# Antibody Fv variants against a Bacillus ArpU family transcriptional regulator

The starting design is an antibody Fv that sits across a largely helical surface of its target, an ArpU family transcriptional regulator from Bacillus. Every structure and binding effect described here is computed, not measured.

Target: MGAEQLSLLPAIDEKQVRNALIKELKVYRALKVKEENRKEQEANDATGLFPSLRNQEVLNELKVRQIERALENSLDEIEQDIIRMKYLTSRVVKDLEVCEELGLKKDRYYKLKKQATFNLSTALGII

Starting design: VH: QITLKESGPTLVKPTQTLTLTCTVSGFSKTRRRVHWIRQPPGKALEWLGVILNDGSKYYNAAFMSRLTITKDNSKNQVVLTMNNMDPVDTATYYCARRLGVVPGLAYWGQGTLVTVSS VL: DIQMTQSPSSLSASVGDRVTITCKASQDVSNRVAWYQQKPGKAPKLLIYDASYRDTGVPDRFSGSGYGTDFTFTISSLQPEDIATYFCQQARPLSATFGQGTKLEIK

Modelled complex:
Amino acid sequence: MGAEQLSLLPAIDEKQVRNALIKELKVYRALKVKEENRKEQEANDATGLFPSLRNQEVLNELKVRQIERALENSLDEIEQDIIRMKYLTSRVVKDLEVCEELGLKKDRYYKLKKQATFNLSTALGII
Amino acid sequence: QITLKESGPTLVKPTQTLTLTCTVSGFSKTRRRVHWIRQPPGKALEWLGVILNDGSKYYNAAFMSRLTITKDNSKNQVVLTMNNMDPVDTATYYCARRLGVVPGLAYWGQGTLVTVSS
Amino acid sequence: DIQMTQSPSSLSASVGDRVTITCKASQDVSNRVAWYQQKPGKAPKLLIYDASYRDTGVPDRFSGSGYGTDFTFTISSLQPEDIATYFCQQARPLSATFGQGTKLEIK
């Protein structure tokens, strides 16, 4: 299904799109932690505790780079703040908490979150 | 590649209004919020405020009664205006911004010292 | 308005020592703390963001930890070039507050 066809449909499966995006953002968080752990292991001469699958590191680095490029270039600053607070933290953050932090009324917050989710999913090729 | 530079007067008399300009280079692809911070000689950094790309402004409550931050995107400039200057406002003034999803202030100008005295 | 209370205000240590600086937020800031190094006459340099992540090019002897209100910055083996003042900052999206700084000197 092409992006032009998706944009014309009256009923896009927004839950499926959101869930796919959230999965990728969770992987991104894990990859950022992995990156920091590798730096620490190398600094302490502790590499090699377990063999790694070297062929995945290029794909992991590409995924991190593409997600960061999409976050930086496909979203307005407030949209970035919403995605970062809602999905790029280690704890569950309620929508109302994000609204209060950013000084947004609920209707505007949900509109911006929906736009951010859609634009980010498009940039990553999920839709 | 992104650079910031503060410019404006280095000497201001008490009660006068200070106007400083932050010129941002390399900013044309992605416009980002700009913070103003100051540092009195030998003292701590004091956050003054931030202006977002859409023009929304947020100020430190201690300064908000005399502080205005504006921007001119056509010139890639952010302007700080502070009314009713006093000798205690003598400080080095910085503009700074974050990069993308990194929340810390990764880019700083070199700073400009503003002295307030008669 | 969130306050950041940093301690100690000054510190003297020898090359090779482990140095620890703490910062306490007046309310929960999650992991939204950054740490900066400032050398005399220079603008601050970002070292740590989100409490524990090093910025690009920052040596691995610099580290940070903490969540909520209590945060720690550590230099694992002090080097001569680490003479500077260090600042913590709460880095929530629409406000910032800096600690008062820690002046680090080498014996």

Binder residues are marked HC (heavy chain) or LC (light chain), and unmarked residues are the target's. Numbering is sequential along each chain and follows no antibody scheme.

The heavy chain faces an acidic patch, where HC R33 forms salt bridges with E77 and D81 and HC R98 also pairs with D81. In the light chain, LC D50 pairs with R84 and LC R92 with E101, while LC R32 lies near the like-charged R84. LC Y53 rests against K32 and E36, and LC P93 and LC L94 together cover D81, M85 and L102.

Each candidate is compared with the parent, the best design up to that point.

## 1. LC R54Y + LC R92N

With LC R54Y + LC R92N, computed binding goes down sharply. In the parent, LC R54 only grazes E36 and K39, while LC R92 pairs with E101. Neutral asparagine cannot keep that salt bridge, which may contribute, but the candidate's placement is too uncertain to show new contacts.

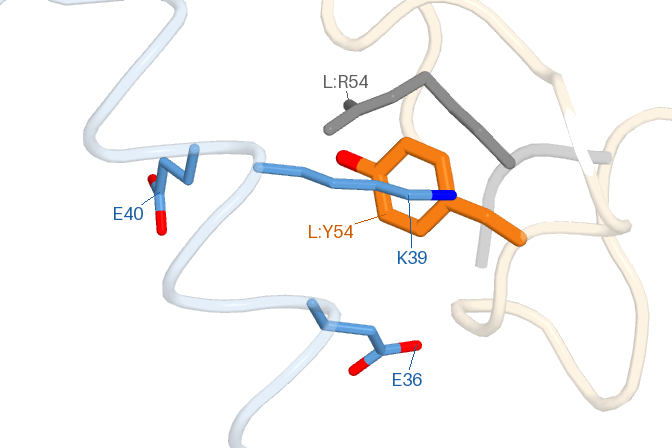
LC R54Y, with the old side chain in gray, the new one in orange, and target E36, K39 and E40 in blue. The close-ups each come from a single predicted structure, whose polar contacts are dashed; the text counts only contacts that most of the models share.

## 2. HC P103Q + LC P93K

HC P103Q + LC P93K gives a poorer predicted binder. HC P103 normally lies against R84, and LC P93 against D81, M85 and L102. No reliable complex emerges, but flexible polar replacements plausibly sacrifice both compact packing and the loop rigidity that proline provides.

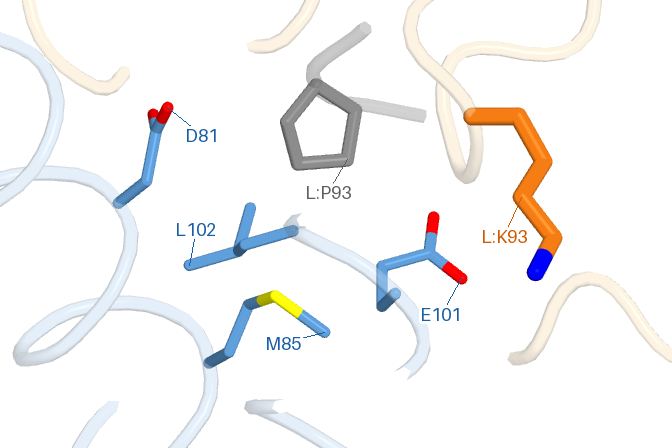
LC P93K laid onto the parent's pose, with target D81, M85, E101 and L102.

## 3. HC R33Y + LC R32Y

The calculation disfavors HC R33Y + LC R32Y. The edits remove both the charge that pairs with E77 and D81 and a potentially repulsive one beside R84. Where the tyrosines settle is unresolved, so their effects cannot be separated.

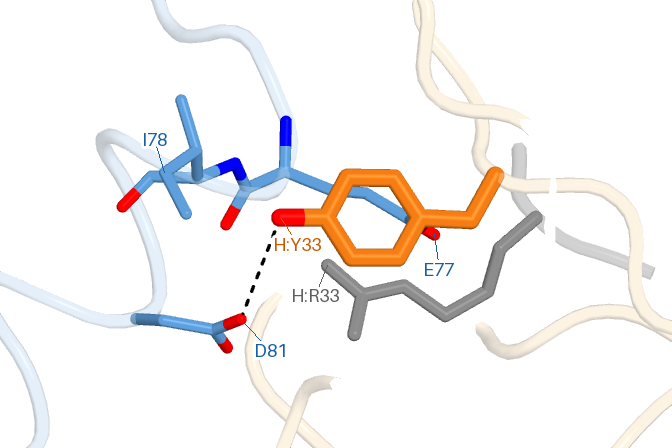
HC R33Y beside target E77, I78 and D81.

## 4. HC R33Y + LC Y53F

Computed binding falls steeply for HC R33Y + LC Y53F. The salt bridges of HC R33 are again given up, and the ring beside K32 and E36 loses its hydroxyl. The charge loss is the larger chemical change, though there is no dependable structure to confirm it as the cause.

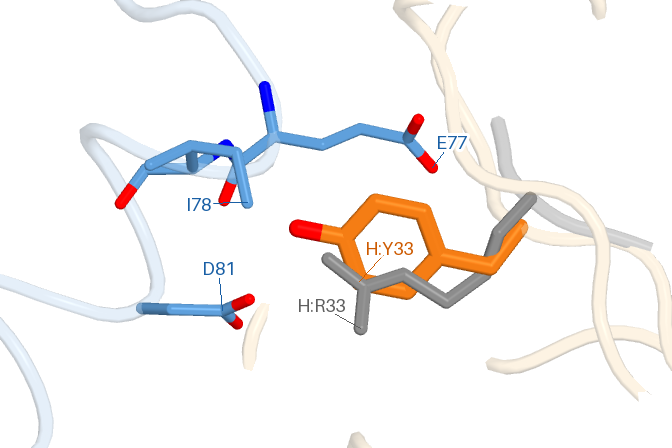
HC R33Y superimposed on the parent's pose, near target E77, I78 and D81.

## 5. HC R98L + LC Y49L

The candidate carrying HC R98L + LC Y49L is a poorer predicted binder. Its docking is uncertain, but leucine cannot replace the salt bridge from HC R98 to D81. That seems a likelier cost than altering the marginal contact between framework residue LC Y49 and K32.

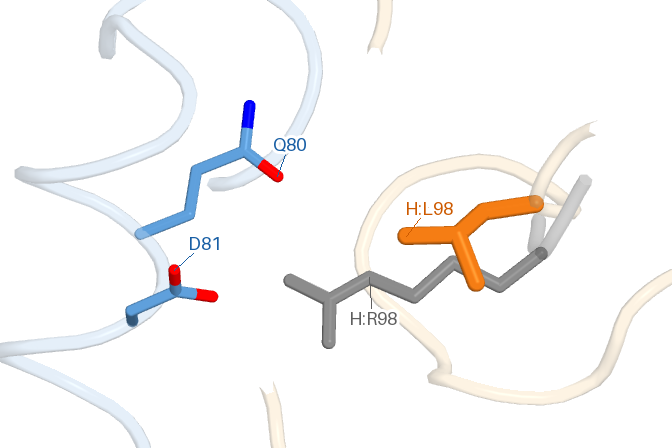
HC R98L with target Q80 and D81.

## 6. HC R33Y + LC S30T

HC R33Y + LC S30T is strongly disfavored by the calculation. LC S30 has no stable target contact, so suspicion falls on the lost charge pairing with E77 and D81. The model does not settle on an arrangement for the new residues.

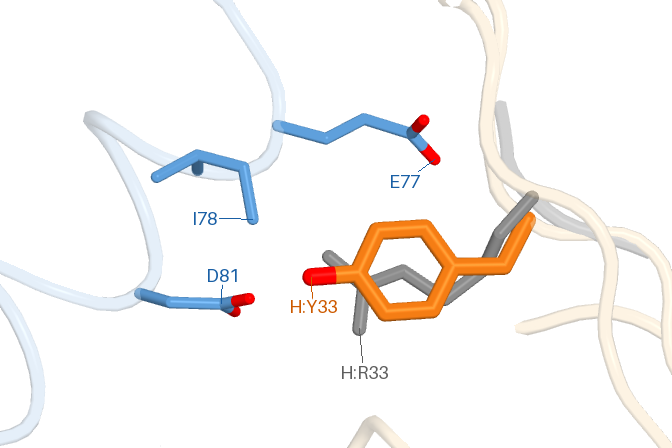
HC R33Y overlaid on the parent's pose, with target E77, I78 and D81.

## 7. HC R33S + LC R32P

HC R33S + LC R32P lowers computed binding. Serine lacks arginine's reach and charge toward E77 and D81, while proline removes the charge near R84 but may distort its loop. Both explanations are inferences, since the complex is poorly defined.

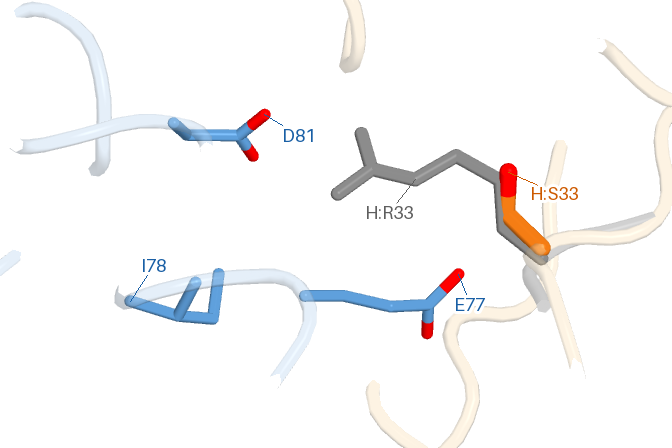
HC R33S placed on the parent's pose, beside target E77, I78 and D81.

## 8. LC Y53F

With LC Y53F alone, computed binding goes up, and the candidate becomes the parent. Phenylalanine keeps the contacts with K32 and E36 and adds V33, suggesting that a fully nonpolar ring suits this helix face. Elsewhere, HC V101 gains a backbone hydrogen bond to R84. The result also points to HC R33Y as the liability in candidate 4.

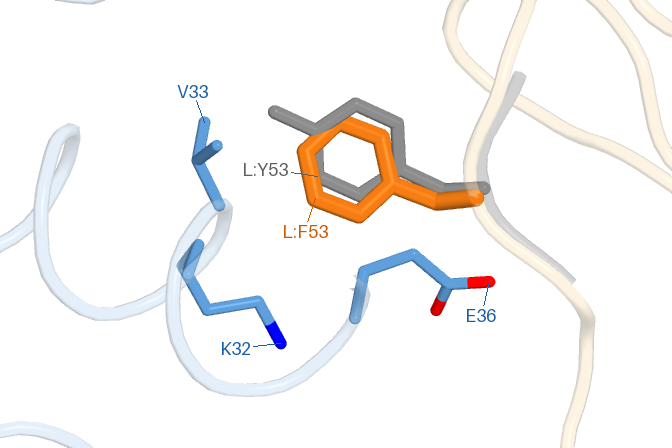
LC Y53F against target K32, V33 and E36.

## 9. HC R32H + LC L94Y

HC R32H + LC L94Y makes a much poorer predicted binder. In this parent, HC R32 only brushes E72, E77 and Q80, and LC L94 sits against L102. Histidine may weaken attraction to the acidic patch and tyrosine may crowd L102, but no trustworthy placement is available to check either idea.

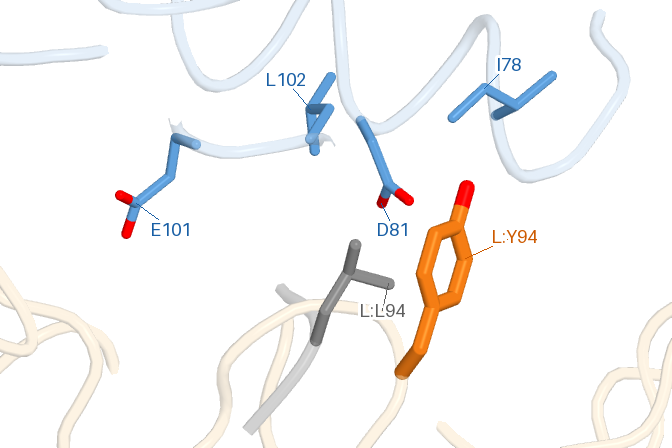
LC L94Y among target I78, D81, E101 and L102.

## 10. HC L99N + LC R32T

The calculation favors HC L99N + LC R32T, and both edits are carried forward. Neither the old nor the new residue at HC 99 contacts the target steadily, and LC T32 gives up a faint contact with M85. Elsewhere, HC R32 gains packing against E77. These contacts explain little, though removing a positive charge that started near R84 may help.

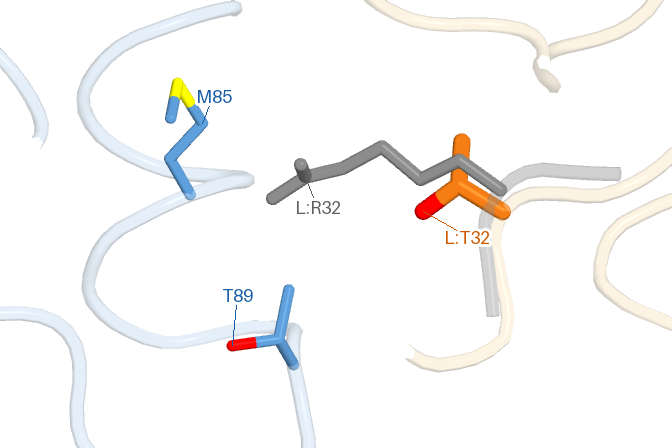
LC R32T near target M85 and T89.

## 11. HC T30K + LC P93W

Computed binding drops far below the parent's with HC T30K + LC P93W. HC T30 only skims E72 and N73, whereas LC P93 fits against D81 and L102. The new geometry is uncertain, but this result and candidate 2 are both consistent with a preference for compact proline at LC 93.

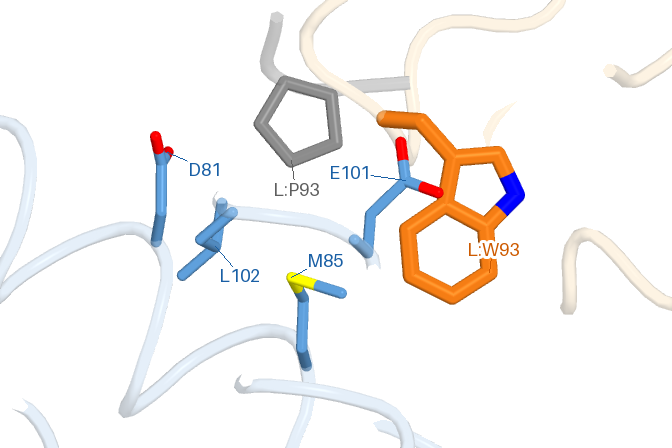
LC P93W with target D81, M85, E101 and L102.

## 12. HC R33G + LC Y49N

HC R33G + LC Y49N is a far poorer predicted binder. Glycine removes the whole side chain that engages E77 and D81, probably a greater loss than the light touch of LC Y49 on K32. The Fv cannot be placed with confidence.

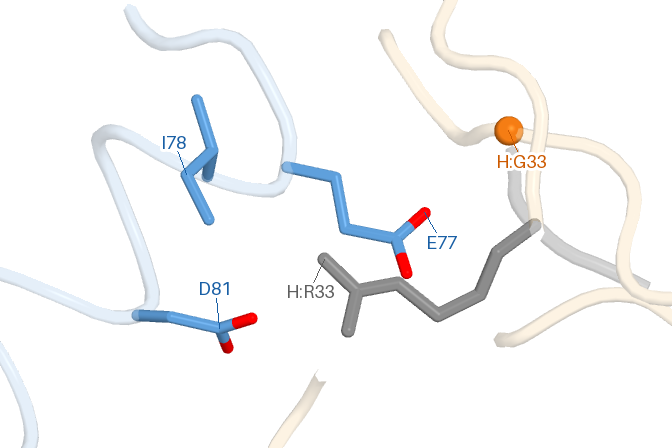
HC R33G beside target E77, I78 and D81.

## 13. HC R33Y + LC N31D

For HC R33Y + LC N31D, computed binding goes down by a wide margin. LC N31 has no persistent contact to lose, whereas HC R33 pairs with E77 and D81. Both edits make the Fv less positive opposite an acidic surface, a possible cause that the unresolved complex cannot confirm.

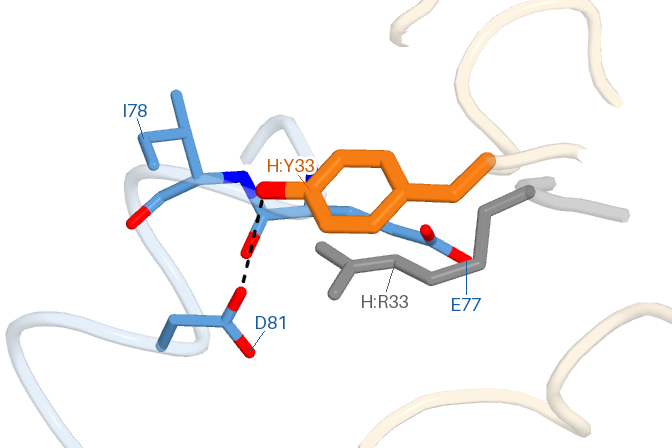
HC R33Y and target residues E77, I78 and D81.

## 14. LC S30H + LC R92H

LC S30H + LC R92H yields a better predicted binder, which becomes the parent. Where LC S30 hardly reaches R91, LC H30 lies against V93 and E97 and hydrogen-bonds to E97. LC H92 stays against E101, trading the salt bridge for hydrogen bonds to its side chain and backbone.

Elsewhere, LC R54 gains packing with E36 and LC D60 a hydrogen bond to N44, while HC R32 loses contacts with E72 and E77, and HC L52 with I78. The light-chain gains appear to outweigh these losses, although neither histidine can be credited alone.

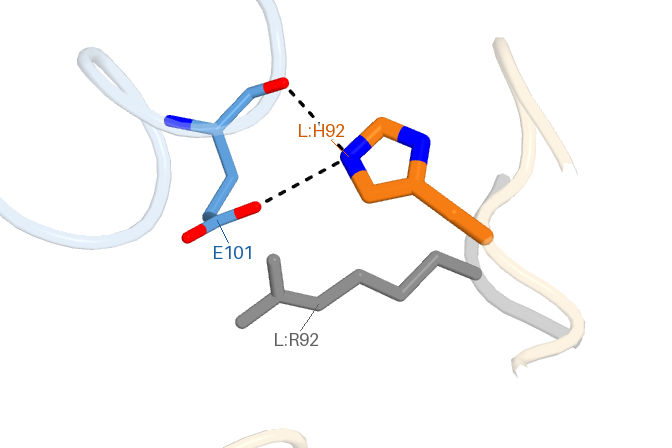
LC R92H beside target E101.

## 15. LC H30S + LC D50N

The calculation heavily disfavors LC H30S + LC D50N. Serine gives up V93 and E97 for a glancing contact with R91, and asparagine loses the salt bridge to R84. Contacts with E36, N44 and E77 also go. New salt bridges from HC D54 to R108 and HC R98 to D81 apparently do not compensate.

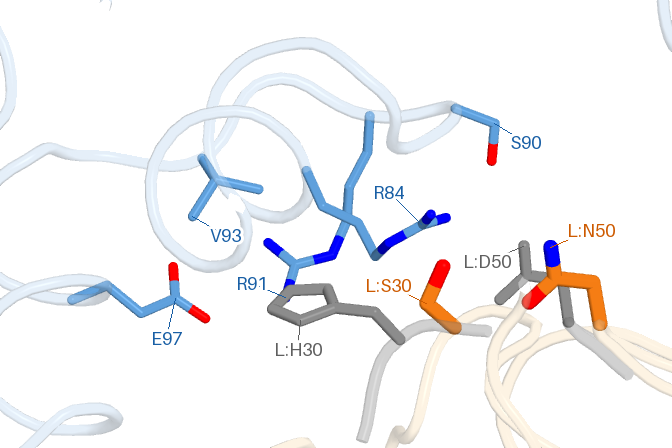
LC H30S + LC D50N with target R84, S90, R91, V93 and E97.

## 16. LC F53W + LC H92R

Computed binding goes down with LC F53W + LC H92R. Tryptophan covers the same K32, V33 and E36, so its bulk adds no partner, and neighboring LC R54 loses its hold on E36. LC R92 restores the E101 salt bridge in place of histidine's hydrogen bonds. Either change could be responsible, and heavy-chain gains at I78 and D81 do not offset the decline.

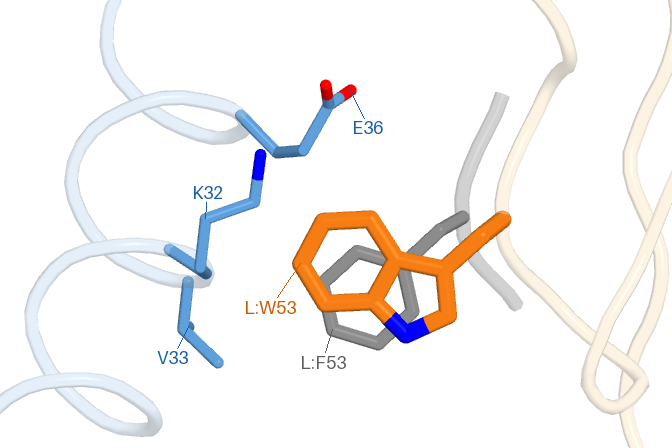
LC F53W against target K32, V33 and E36.

## 17. HC K29L + HC R33Y

HC K29L + HC R33Y is favored by the calculation, and both edits are kept. HC Y33 loses arginine's salt bridges but retains the backbone hydrogen bond to E77, lies against E77, I78 and D81, and hydrogen-bonds to D81. The pose shifts, and HC R31 gains hydrogen bonds to the backbone of N73, L75 and E77. HC L52 and HC N53 lose contacts with E77, as does HC V101 with L71.

Neither lysine nor leucine at HC 29 contacts the target steadily. Because every other candidate with HC R33Y is disfavored, leucine may reshape the loop so that tyrosine fits. The parents and accompanying edits also differ, so this remains an inference.

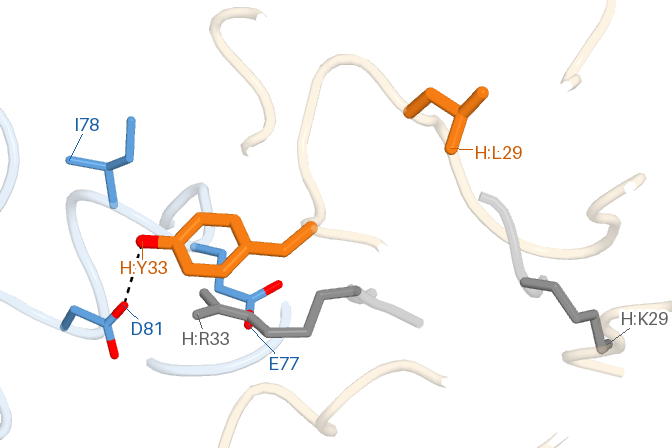
HC R33Y + HC K29L with target E77, I78 and D81.

## The final design and what the target favors

Candidate 17 is the best overall and a far better predicted binder than the start, with a confidently modelled interface. It carries HC K29L + HC R33Y + HC L99N + LC S30H + LC R32T + LC Y53F + LC R92H.

Final design: VH: QITLKESGPTLVKPTQTLTLTCTVSGFSLTRRYVHWIRQPPGKALEWLGVILNDGSKYYNAAFMSRLTITKDNSKNQVVLTMNNMDPVDTATYYCARRNGVVPGLAYWGQGTLVTVSS VL: DIQMTQSPSSLSASVGDRVTITCKASQDVHNTVAWYQQKPGKAPKLLIYDASFRDTGVPDRFSGSGYGTDFTFTISSLQPEDIATYFCQQAHPLSATFGQGTKLEIK

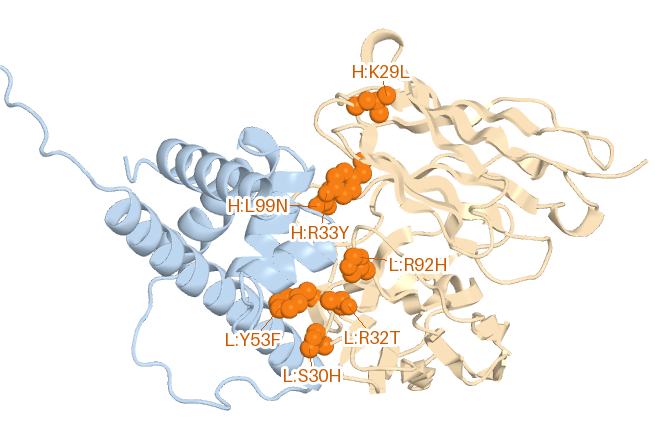
The whole final complex, with the target in pale blue, the binder in pale orange and side chains that differ from the start as orange spheres.

The predictions favor a heavy chain that meets the acidic stretch from E72 to D81 with positive charge and hydrogen bonds. HC R32 and HC R97 pair with E72, HC R98 pairs with E77 and D81, and HC R31 holds the target backbone. HC 33 appears to need a large side chain that reaches both E77 and D81: arginine, or tyrosine in the final setting with HC L29. Nearby, HC L52 covers I78 and HC D54 pairs with R108.

On the light chain, the predictions favor phenylalanine at LC 53 against K32, V33 and E36, the only edit tested alone. They also favor histidines together at LC 30 and LC 92, which finally hydrogen-bond to R91 and E101, and nonpolar LC P93 and LC L94 against M85 and L102.

The evidence on what to avoid comes from paired edits and is less specific. It argues against small residues at HC 33, replacing HC P103 or LC P93, and extra bulk at LC 53 or LC 94. It also argues against removing the charge of HC R32, HC R98, LC R54 or LC D50, although the last of these forms no salt bridge in the final model.